Student: What is the starting design, and how does it sit?

Tutor: It is an antibody Fv against a helix-turn-helix transcriptional regulator from Actinoplanes. Every structure and outcome here is computed, with no affinity measured.

Student: Here is the target: MDMGSPQSGSEQLENLGPAEFVGTAEIQKIVKVSRQRVYQLTRRNSFPEPAAVLSSGKVWVTAEVIAWIQVHRPADLP

And the starting Fv, numbered sequentially along each chain: VH: DVQLQESGPGLVKPSQSLSLTCSVTGYSGSPSDPSSWIRQFPGNKLEWMGYIVGPDIRKFNPSLKSRFSITRDTSKNQFFLKLNSVTTEDTATYYCTRLESEEGVREFWGQGTSVTVSS VL: DIQLTQTTSSLSASLGDRVTISCRASQDVDKEVNWYQQKPDGTVKLLIYYASRLVSGVPSRFTASGSGRDYSLAISNLEQEDIATYFCQQYYSIPMTFGGGTKLEIK

Co-folded model of the target and the binder:
């Protein structure tokens, strides 16, 4: 599968980046609740699995988190 | 007006598979909005079976184990239930639902379709 | 699984009355409770989401409240069209679960 259009002088860097990712701070901004509350939400058995676990924390796919909020906390969407 | 309509066979033999379709019309939101299957047993007990939403997020009631799946066809605004290896305990009225939240929270339900599992 | 208990399975009242239907969860569900109305013909509507928020188009005589494990739905000025079975549902945890229902009759 050929992706992108190589250009003269272009770099094959993360400019072709995938879907956005969010950590707990980004989730907190979406749902507008305390840090403790975000921690509780992310531990629910329905919450998406992390895309990665870094030394700085867990990272989730944004689209999956938004989908979860649509179902489980629709009142938290703007 | 938004309408959800369940369709499929009303009678299925034990050990076979049940397949149902939910057709959505008049819906101004996304076909990827939260879409669920819920069934009601004789005696009125409601059971959530599962949902599909967004890019392909699916969650199922563990009581159905691996027998149950949900798929969808967004181009036709349809989503589907498949329940394998049915028994008489799967006799129920099956409802499909869709949740809208962009213009205020609303949840639309189909009229329900009766399914009897009998030899 | 989180069990929801509606201890009153059937409730009889007169037109114009106010009734309250209770729902108790087996654990704290953090206000993630819906209330549904099922008419005798099988038609189901969402009335209340997130414990107390009224769905657009639902008459304001329907109100609801609760937190933790205890939730209630109140219907004021009962009308004939309110004859139905009312279910609570929690969506805090998977599987989502429903109460056993409370059938409202007009005497």
């Amino acid at each position: 599968m050929d992706m992108g259009s190589p250009q003269s002088g272009s770099e094959q860097l993360e400019n072709l980046g995938p879907a956005e990712f969010v950590g707990t701070a980004e989730i907190q901004k979406i749902v507008k609740v305390s840090r403790q509350r975000v921690y509780q939400l992310t531990r629910r058995n329905s919450f998406p699995e992390p895309a990665a676990v870094l030394s700085s924390g867990k990272v989730w796919v944004t689209a999956e988190v938004i989908a979860w909020i649509q179902v489980h906390r629709p009142a938290d969407l703007p | 007006d938004v309408q959800l309509q369940e369709s499929g066979p009303g009678l299925v033999k034990p050990s076979q598979s049940l397949s149902l379709t939910c057709s959505v019309t008049g819906y101004s939101g996304s076909p990827s909005d939260p879409s669920s299957w819920i069934r009601q047993f004789p005696g009125n007990k409601l059971e959530w079976m599962g949902y599909i939403v967004g890019p392909d997020i699916r969650k199922f009631n563990p009581s159905l184990k691996s027998r149950f799946s949900i798929t969808r066809d967004t181009s036709k605004n349809q989503f589907f239930l498949k329940l394998n290896s049915v028994t008489t305990e799967d006799t129920a009225t099956y409802y499909c639902t869709r949740l809208e939240s962009e213009e205020g929270v609303r949840e639309f339900w189909g009229q329900g379709t009766s399914v009897t599992v009998s030899s | 699984d989180i069990q929801l208990t509606q201890t009153t399975s059937s409730l009889s009242a007169s037109l114009g009355d106010r009734v309250t239907i209770s729902c108790r969860a087996s654990q704290d569900v953090d206000k993630e409770v819906n209330w549904y109305q099922q008419k005798p013909d099988g038609t189901v509507k969402l009335l209340i989401y997130y414990a107390s928020r009224l769905v657009s188009g639902v008459p304001s005589r329907f109100t609801a409240s609760g937190s933790g494990r205890d939730y209630s739905l109140a219907i004021s000025n009962l009308e004939q069209e309110d004859i139905a079975t009312y279910f609570c549902q929690q969506y805090y945890s998977i599987p989502m679960t429903f109460g056993g229902g409370t059938k409202l009759e007009i005497k």

Tutor: The heavy chain lies along a target helix, with heavy Pro34 against Gln70 and Val71, and heavy Tyr51 against Val71 and His72. Light Asp30 and Glu32 form salt bridges with a cluster of target arginines, Arg37, Arg44 and Arg73. The light CDR3 meets the target's Arg44 to Ser46 loop and His72.

Student: What comes of heavy Lys59 to Ala with heavy Ser101 to Lys?

Tutor: The modelled interaction gets weaker. Lys101 reaches the target's Leu77, which serine only grazes, but Ala59 gives up the lysine's contact with target Ser46. That loss may outweigh the gain, though the trial cannot separate them.

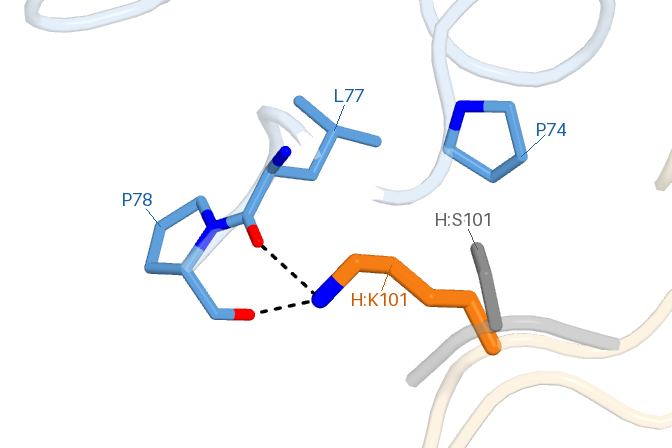
Heavy Ser101 to Lys near target Pro74, Leu77 and Pro78, with the old side chain gray, the new one orange and target residues blue. The close-ups each come from a single predicted structure, whose polar contacts are dashed; the text goes by what most predictions agree on, which may be fewer bonds.

Student: And heavy Tyr51 to Val, light Tyr50 to Arg and light Ile94 to Leu?

Tutor: The modelled interaction becomes much weaker, and the pose shifts. Val51 loses the tyrosine's packing and its hydrogen bond to target His72, while Leu94 lets go of target Asn45 and Ser46. Arg50 trades a hydrogen bond to target Arg73 for a position near the like-charged Arg37. Any of these could contribute.

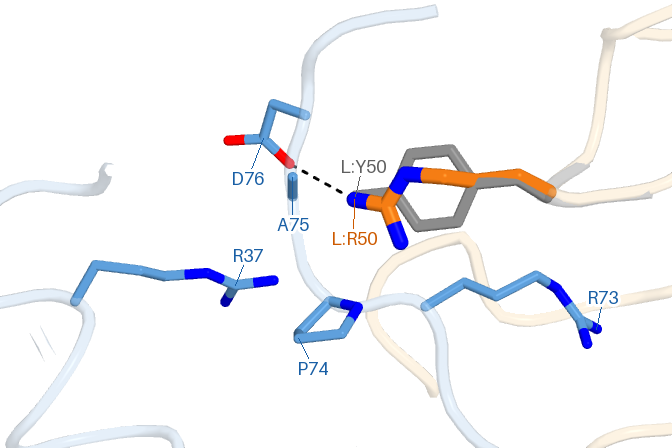
Light Tyr50 to Arg near target Arg37, Arg73 and Ala75.

Student: What about light Asp30 to Tyr alone?

Tutor: The predicted interaction is essentially unchanged. The aspartate's salt bridges to the target arginines disappear, and tyrosine finds no steady partner. The contacts do not explain why this costs so little.

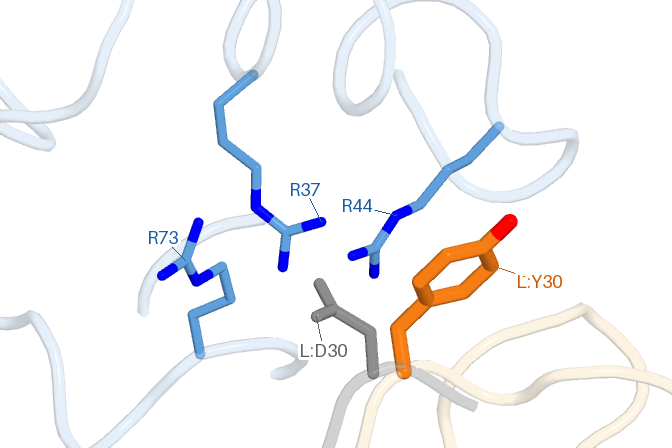
Light Asp30 to Tyr beside target Arg37, Arg44 and Arg73.

Student: Suppose heavy Ser32 goes to Asn, heavy Ser35 to Leu and heavy Ser101 to Lys.

Tutor: The modelled interaction gets stronger, and this becomes the parent sequence. Asn32 gains a backbone hydrogen bond to target Gln70, and Lys101 again rests on Leu77. Position 35 has no steady target contact before or after. Heavy Lys59, retained this time, now hydrogen-bonds to the backbone of target Ser46. The credit belongs to the set.

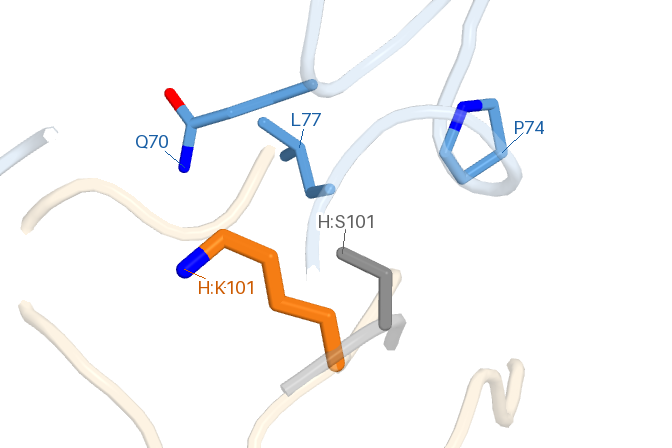
Heavy Ser101 to Lys with target Gln70, Pro74 and Leu77.

Student: How does light Glu32 to Asp fare?

Tutor: It strengthens the modelled interaction and joins the parent sequence. Aspartate keeps the salt bridges to target Arg44 and Arg73, and heavy Tyr51 engages His72 more steadily. A shorter acid perhaps holds the same partners with less flexibility and lets its neighbours settle.

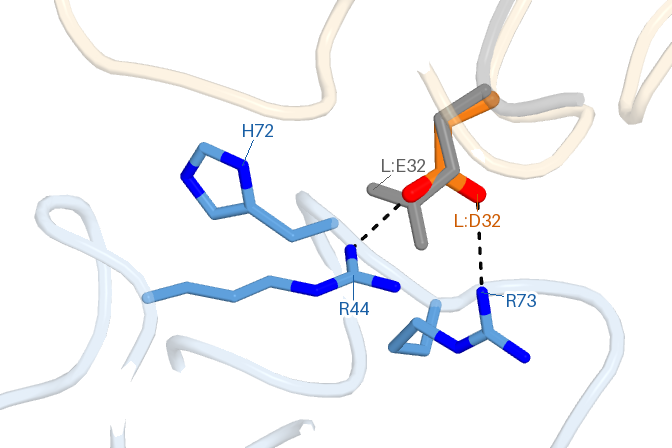
Light Glu32 to Asp with target Arg44, His72 and Arg73.

Student: And taking that light Asp32 to Tyr?

Tutor: The modelled interaction is far weaker. The ring lies against target Arg44, His72 and Arg73 but cannot form salt bridges. Heavy Lys59 and Lys101 also lose hydrogen bonds to the target backbone. This spot appears to need a compact negative charge more than extra surface.

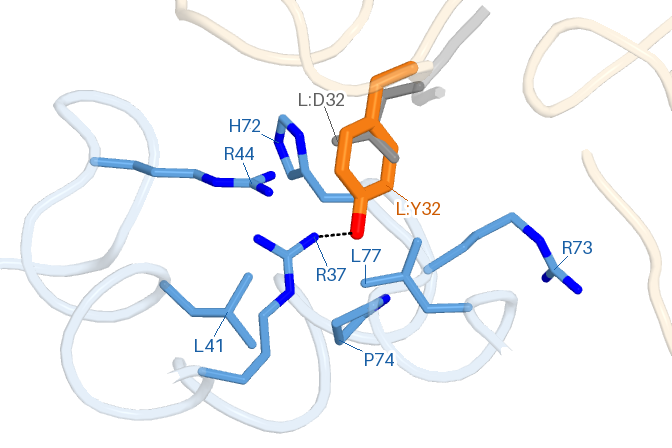
Light Asp32 to Tyr among target Arg44, His72 and Arg73.

Student: What happens with light Tyr49 to Asp and light Tyr50 to Arg?

Tutor: The predicted strength holds about level. Both tyrosines give up their contact with target Ala75, and Arg50 sits near the positive Arg37 and Arg73. Light Arg53 takes over against Ala75, which may compensate. Since Arg50 is tolerated here, its earlier companions, heavy Val51 and light Leu94, look likelier causes of that trial's decline.

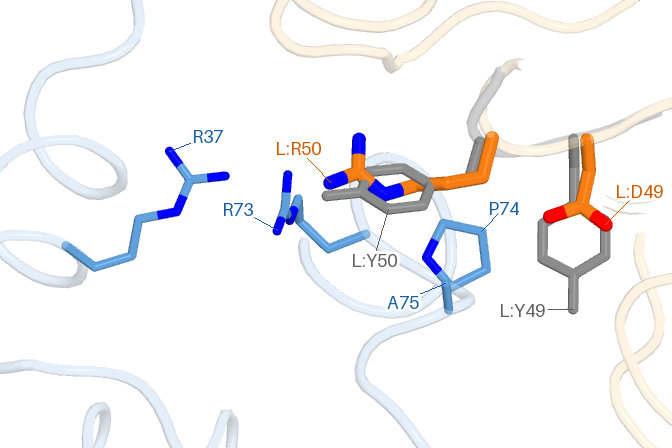
Light Tyr49 to Asp and Tyr50 to Arg near target Arg37, Arg73 and Ala75.

Student: How about heavy Pro34 to Leu with light Tyr50 to Leu?

Tutor: This pair weakens the modelled interaction. Leu34 keeps the proline's contact with target Val71 but not Gln70, and Leu50 meets Arg73 instead of Ala75. Heavy Tyr51 also loses its hold on His72. Proline's rigidity may help shape the heavy loop, but neither substitution is isolated.

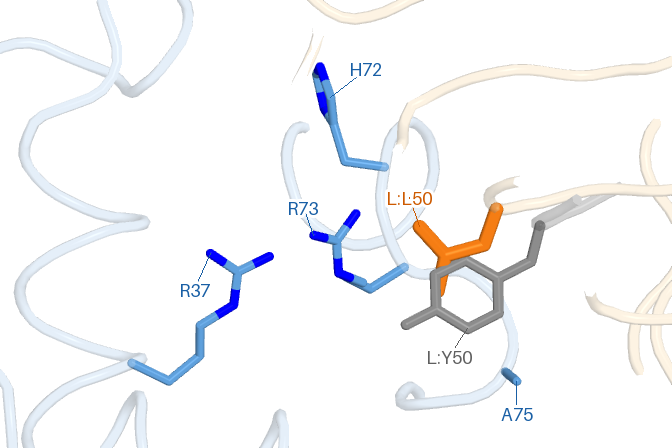
Light Tyr50 to Leu near target His72, Arg73 and Ala75.

Student: And heavy Pro34 to Leu with light Tyr49 to Gln and light Tyr91 to Pro?

Tutor: Here the modelled interaction gets much weaker. Leu34 again misses target Gln70, and Gln49 touches Pro74 in place of Ala75. Pro91 keeps the backbone hydrogen bond to target His72 but loses the packing against it. Heavy Lys59 and Lys101 drop their hydrogen bonds too, suggesting a widespread disturbance.

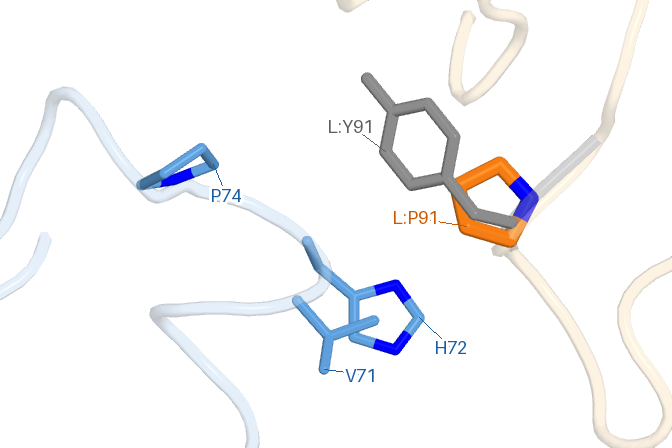
Light Tyr91 to Pro beside target Val71, His72 and Pro74.

Student: What of heavy Asp33 to Asn, heavy Leu99 to Phe and light Tyr92 to Phe?

Tutor: Little changes in the modelled interaction. Position 33 loses only a glancing contact with target Gln70, and Phe99 reaches Pro74 where leucine merely brushes Gln70 and Val71. Phe92 still lies against target Arg44, though the backbone hydrogen bond to Ser46 goes. Small gains and losses may cancel.

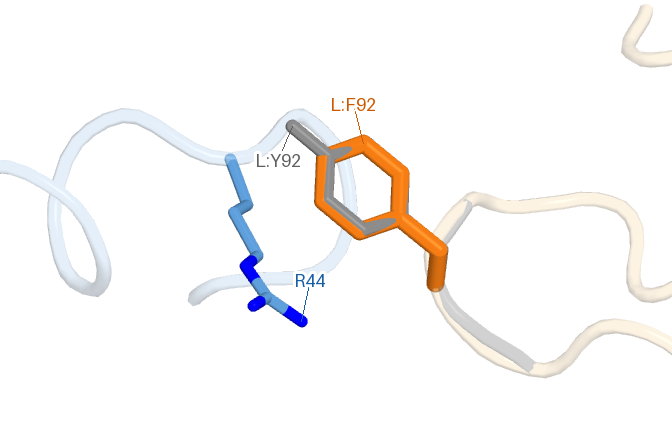
Light Tyr92 to Phe beside target Arg44.

Student: What do light Tyr91 to Ser and light Ser93 to Gly do?

Tutor: They make the modelled interaction stronger, and both enter the parent sequence. Ser91 preserves the tyrosine's contacts with target His72 and adds a hydrogen bond to that residue's backbone. Gly93 gives up a hydrogen bond to target Asn45, but light Met96 now meets Val71, and light Asp32 presses against Arg73. Smaller residues may let the loop nestle closer.

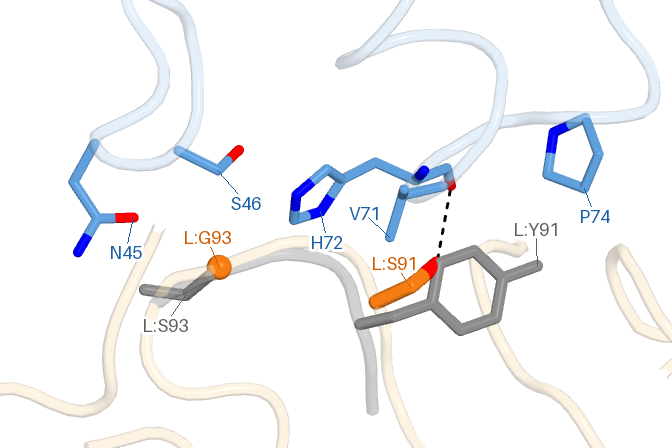
Light Tyr91 to Ser and Ser93 to Gly near target Asn45, Ser46 and His72.

Student: And heavy Leu99 to Tyr, heavy Lys101 to Leu and light Ser91 to Ala?

Tutor: The modelled interaction stays about the same. Tyr99, like leucine, only skims the target. Leu101 exchanges hydrogen bonds to the backbone of target Pro74 and Leu77 for packing on Gln70, while still touching Leu77. Ala91 stays against His72 without the hydroxyl's hydrogen bond, so that bond seems dispensable, at least in this combination.

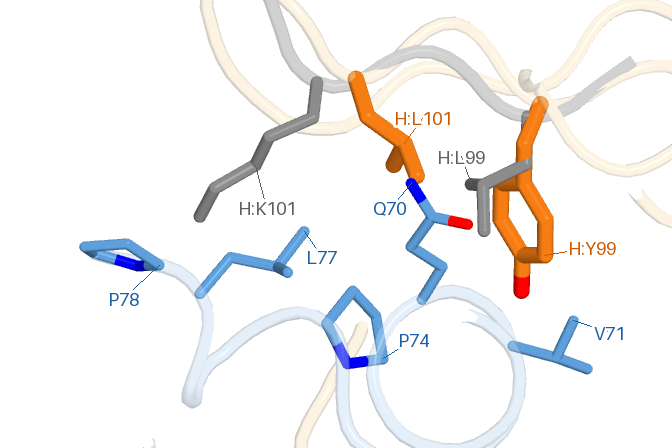
Heavy Lys101 to Leu and Leu99 to Tyr near target Gln70, Val71 and Leu77.

Student: What follows from heavy Tyr51 to Lys, light Asp32 to Gln and light Gly93 to Glu?

Tutor: The modelled interaction is far weaker, and the complex cannot be placed reliably, so there are no new contacts to interpret. The substitutions remove the ring on target Val71 and His72, neutralise the acid facing Arg44 and Arg73, and enlarge a glycine near Asn45. Each is a plausible cause.

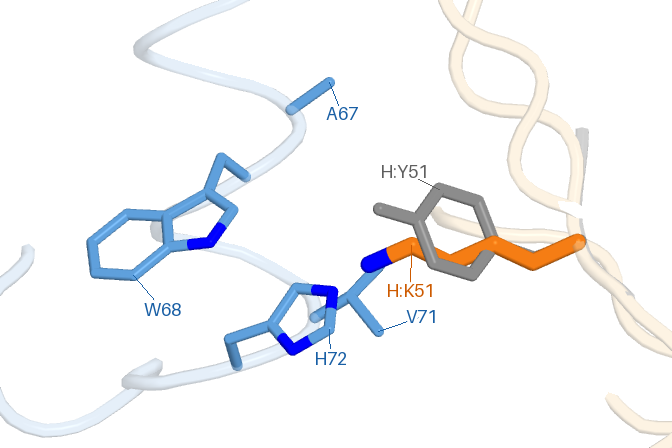
Heavy Tyr51 to Lys, overlaid on the parent pose, with target Trp68, Val71 and His72.

Student: How about heavy Val53 to Thr, light Arg53 to Leu and light Tyr92 to Leu?

Tutor: The modelled interaction weakens sharply. Leu53 loses the arginine's hydrogen bond to the backbone of target Ala75 and most of its packing there. Thr53 still meets Ala67 and Leu92 still meets Arg44, but light Ser91 loosens on His72. Leucine may cover an arginine less well than a flat ring does, though the contacts only partly explain so large a drop.

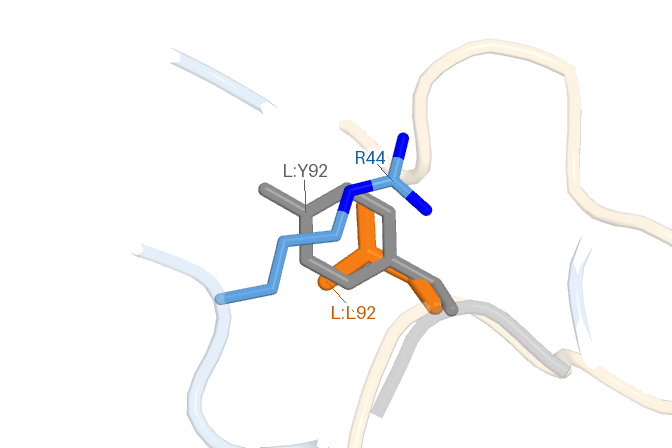
Light Tyr92 to Leu beside target Arg44.

Student: And heavy Asn32 to His with heavy Tyr51 to Arg?

Tutor: A much weaker modelled interaction results, in a different pose. His32 leaves target Gln70 for Ala51 and Ala52, while Arg51 abandons Val71 and His72 and only grazes Glu49. Every trial replacing heavy Tyr51 fares badly, which suggests an anchor, although it is never changed alone.

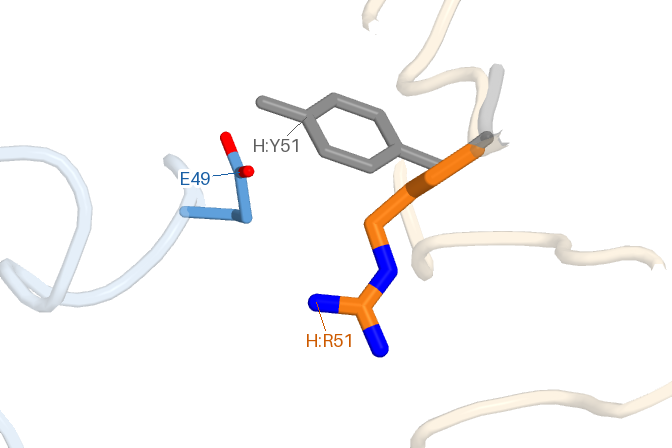
Heavy Tyr51 to Arg near target Glu49.

Student: Which design comes out best overall?

Tutor: The parent sequence carrying heavy Asn32, Leu35 and Lys101 with light Asp32, Ser91 and Gly93. Its modelled interaction is far stronger than the starting design's, and its interface is confidently predicted.

Its sequence is: VH: DVQLQESGPGLVKPSQSLSLTCSVTGYSGSPNDPLSWIRQFPGNKLEWMGYIVGPDIRKFNPSLKSRFSITRDTSKNQFFLKLNSVTTEDTATYYCTRLEKEEGVREFWGQGTSVTVSS VL: DIQLTQTTSSLSASLGDRVTISCRASQDVDKDVNWYQQKPDGTVKLLIYYASRLVSGVPSRFTASGSGRDYSLAISNLEQEDIATYFCQQSYGIPMTFGGGTKLEIK

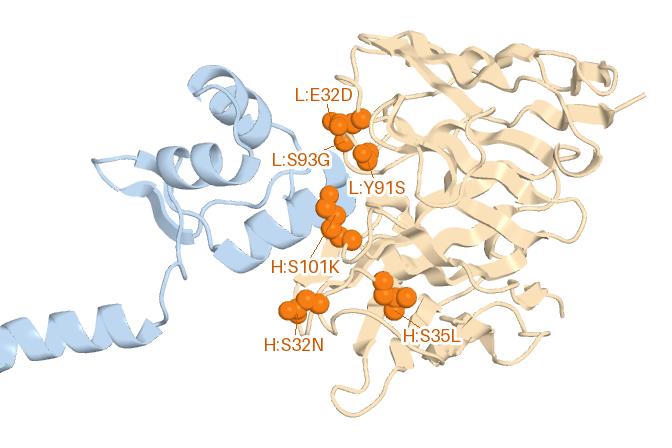
The final complex, with the target pale blue, the binder pale orange and side chains that differ from the start as orange spheres.

Student: So what does this target want from a binder?

Tutor: The predictions favor a short acid at light 32 between target Arg44 and Arg73, and tyrosine at heavy 51 on Val71 and His72. With less certainty, they favor small residues at light 91 and 93, an aromatic ring at light 92 against Arg44, and arginine at light 53 reaching Ala75. Heavy Pro34 and Lys59 and light Ile94 seem worth keeping, while light 30 and heavy 99 look more forgiving.

They argue against a bulky neutral residue at light 32, a small or positive replacement for heavy Tyr51, and combinations that put leucine at heavy 34 or proline at light 91.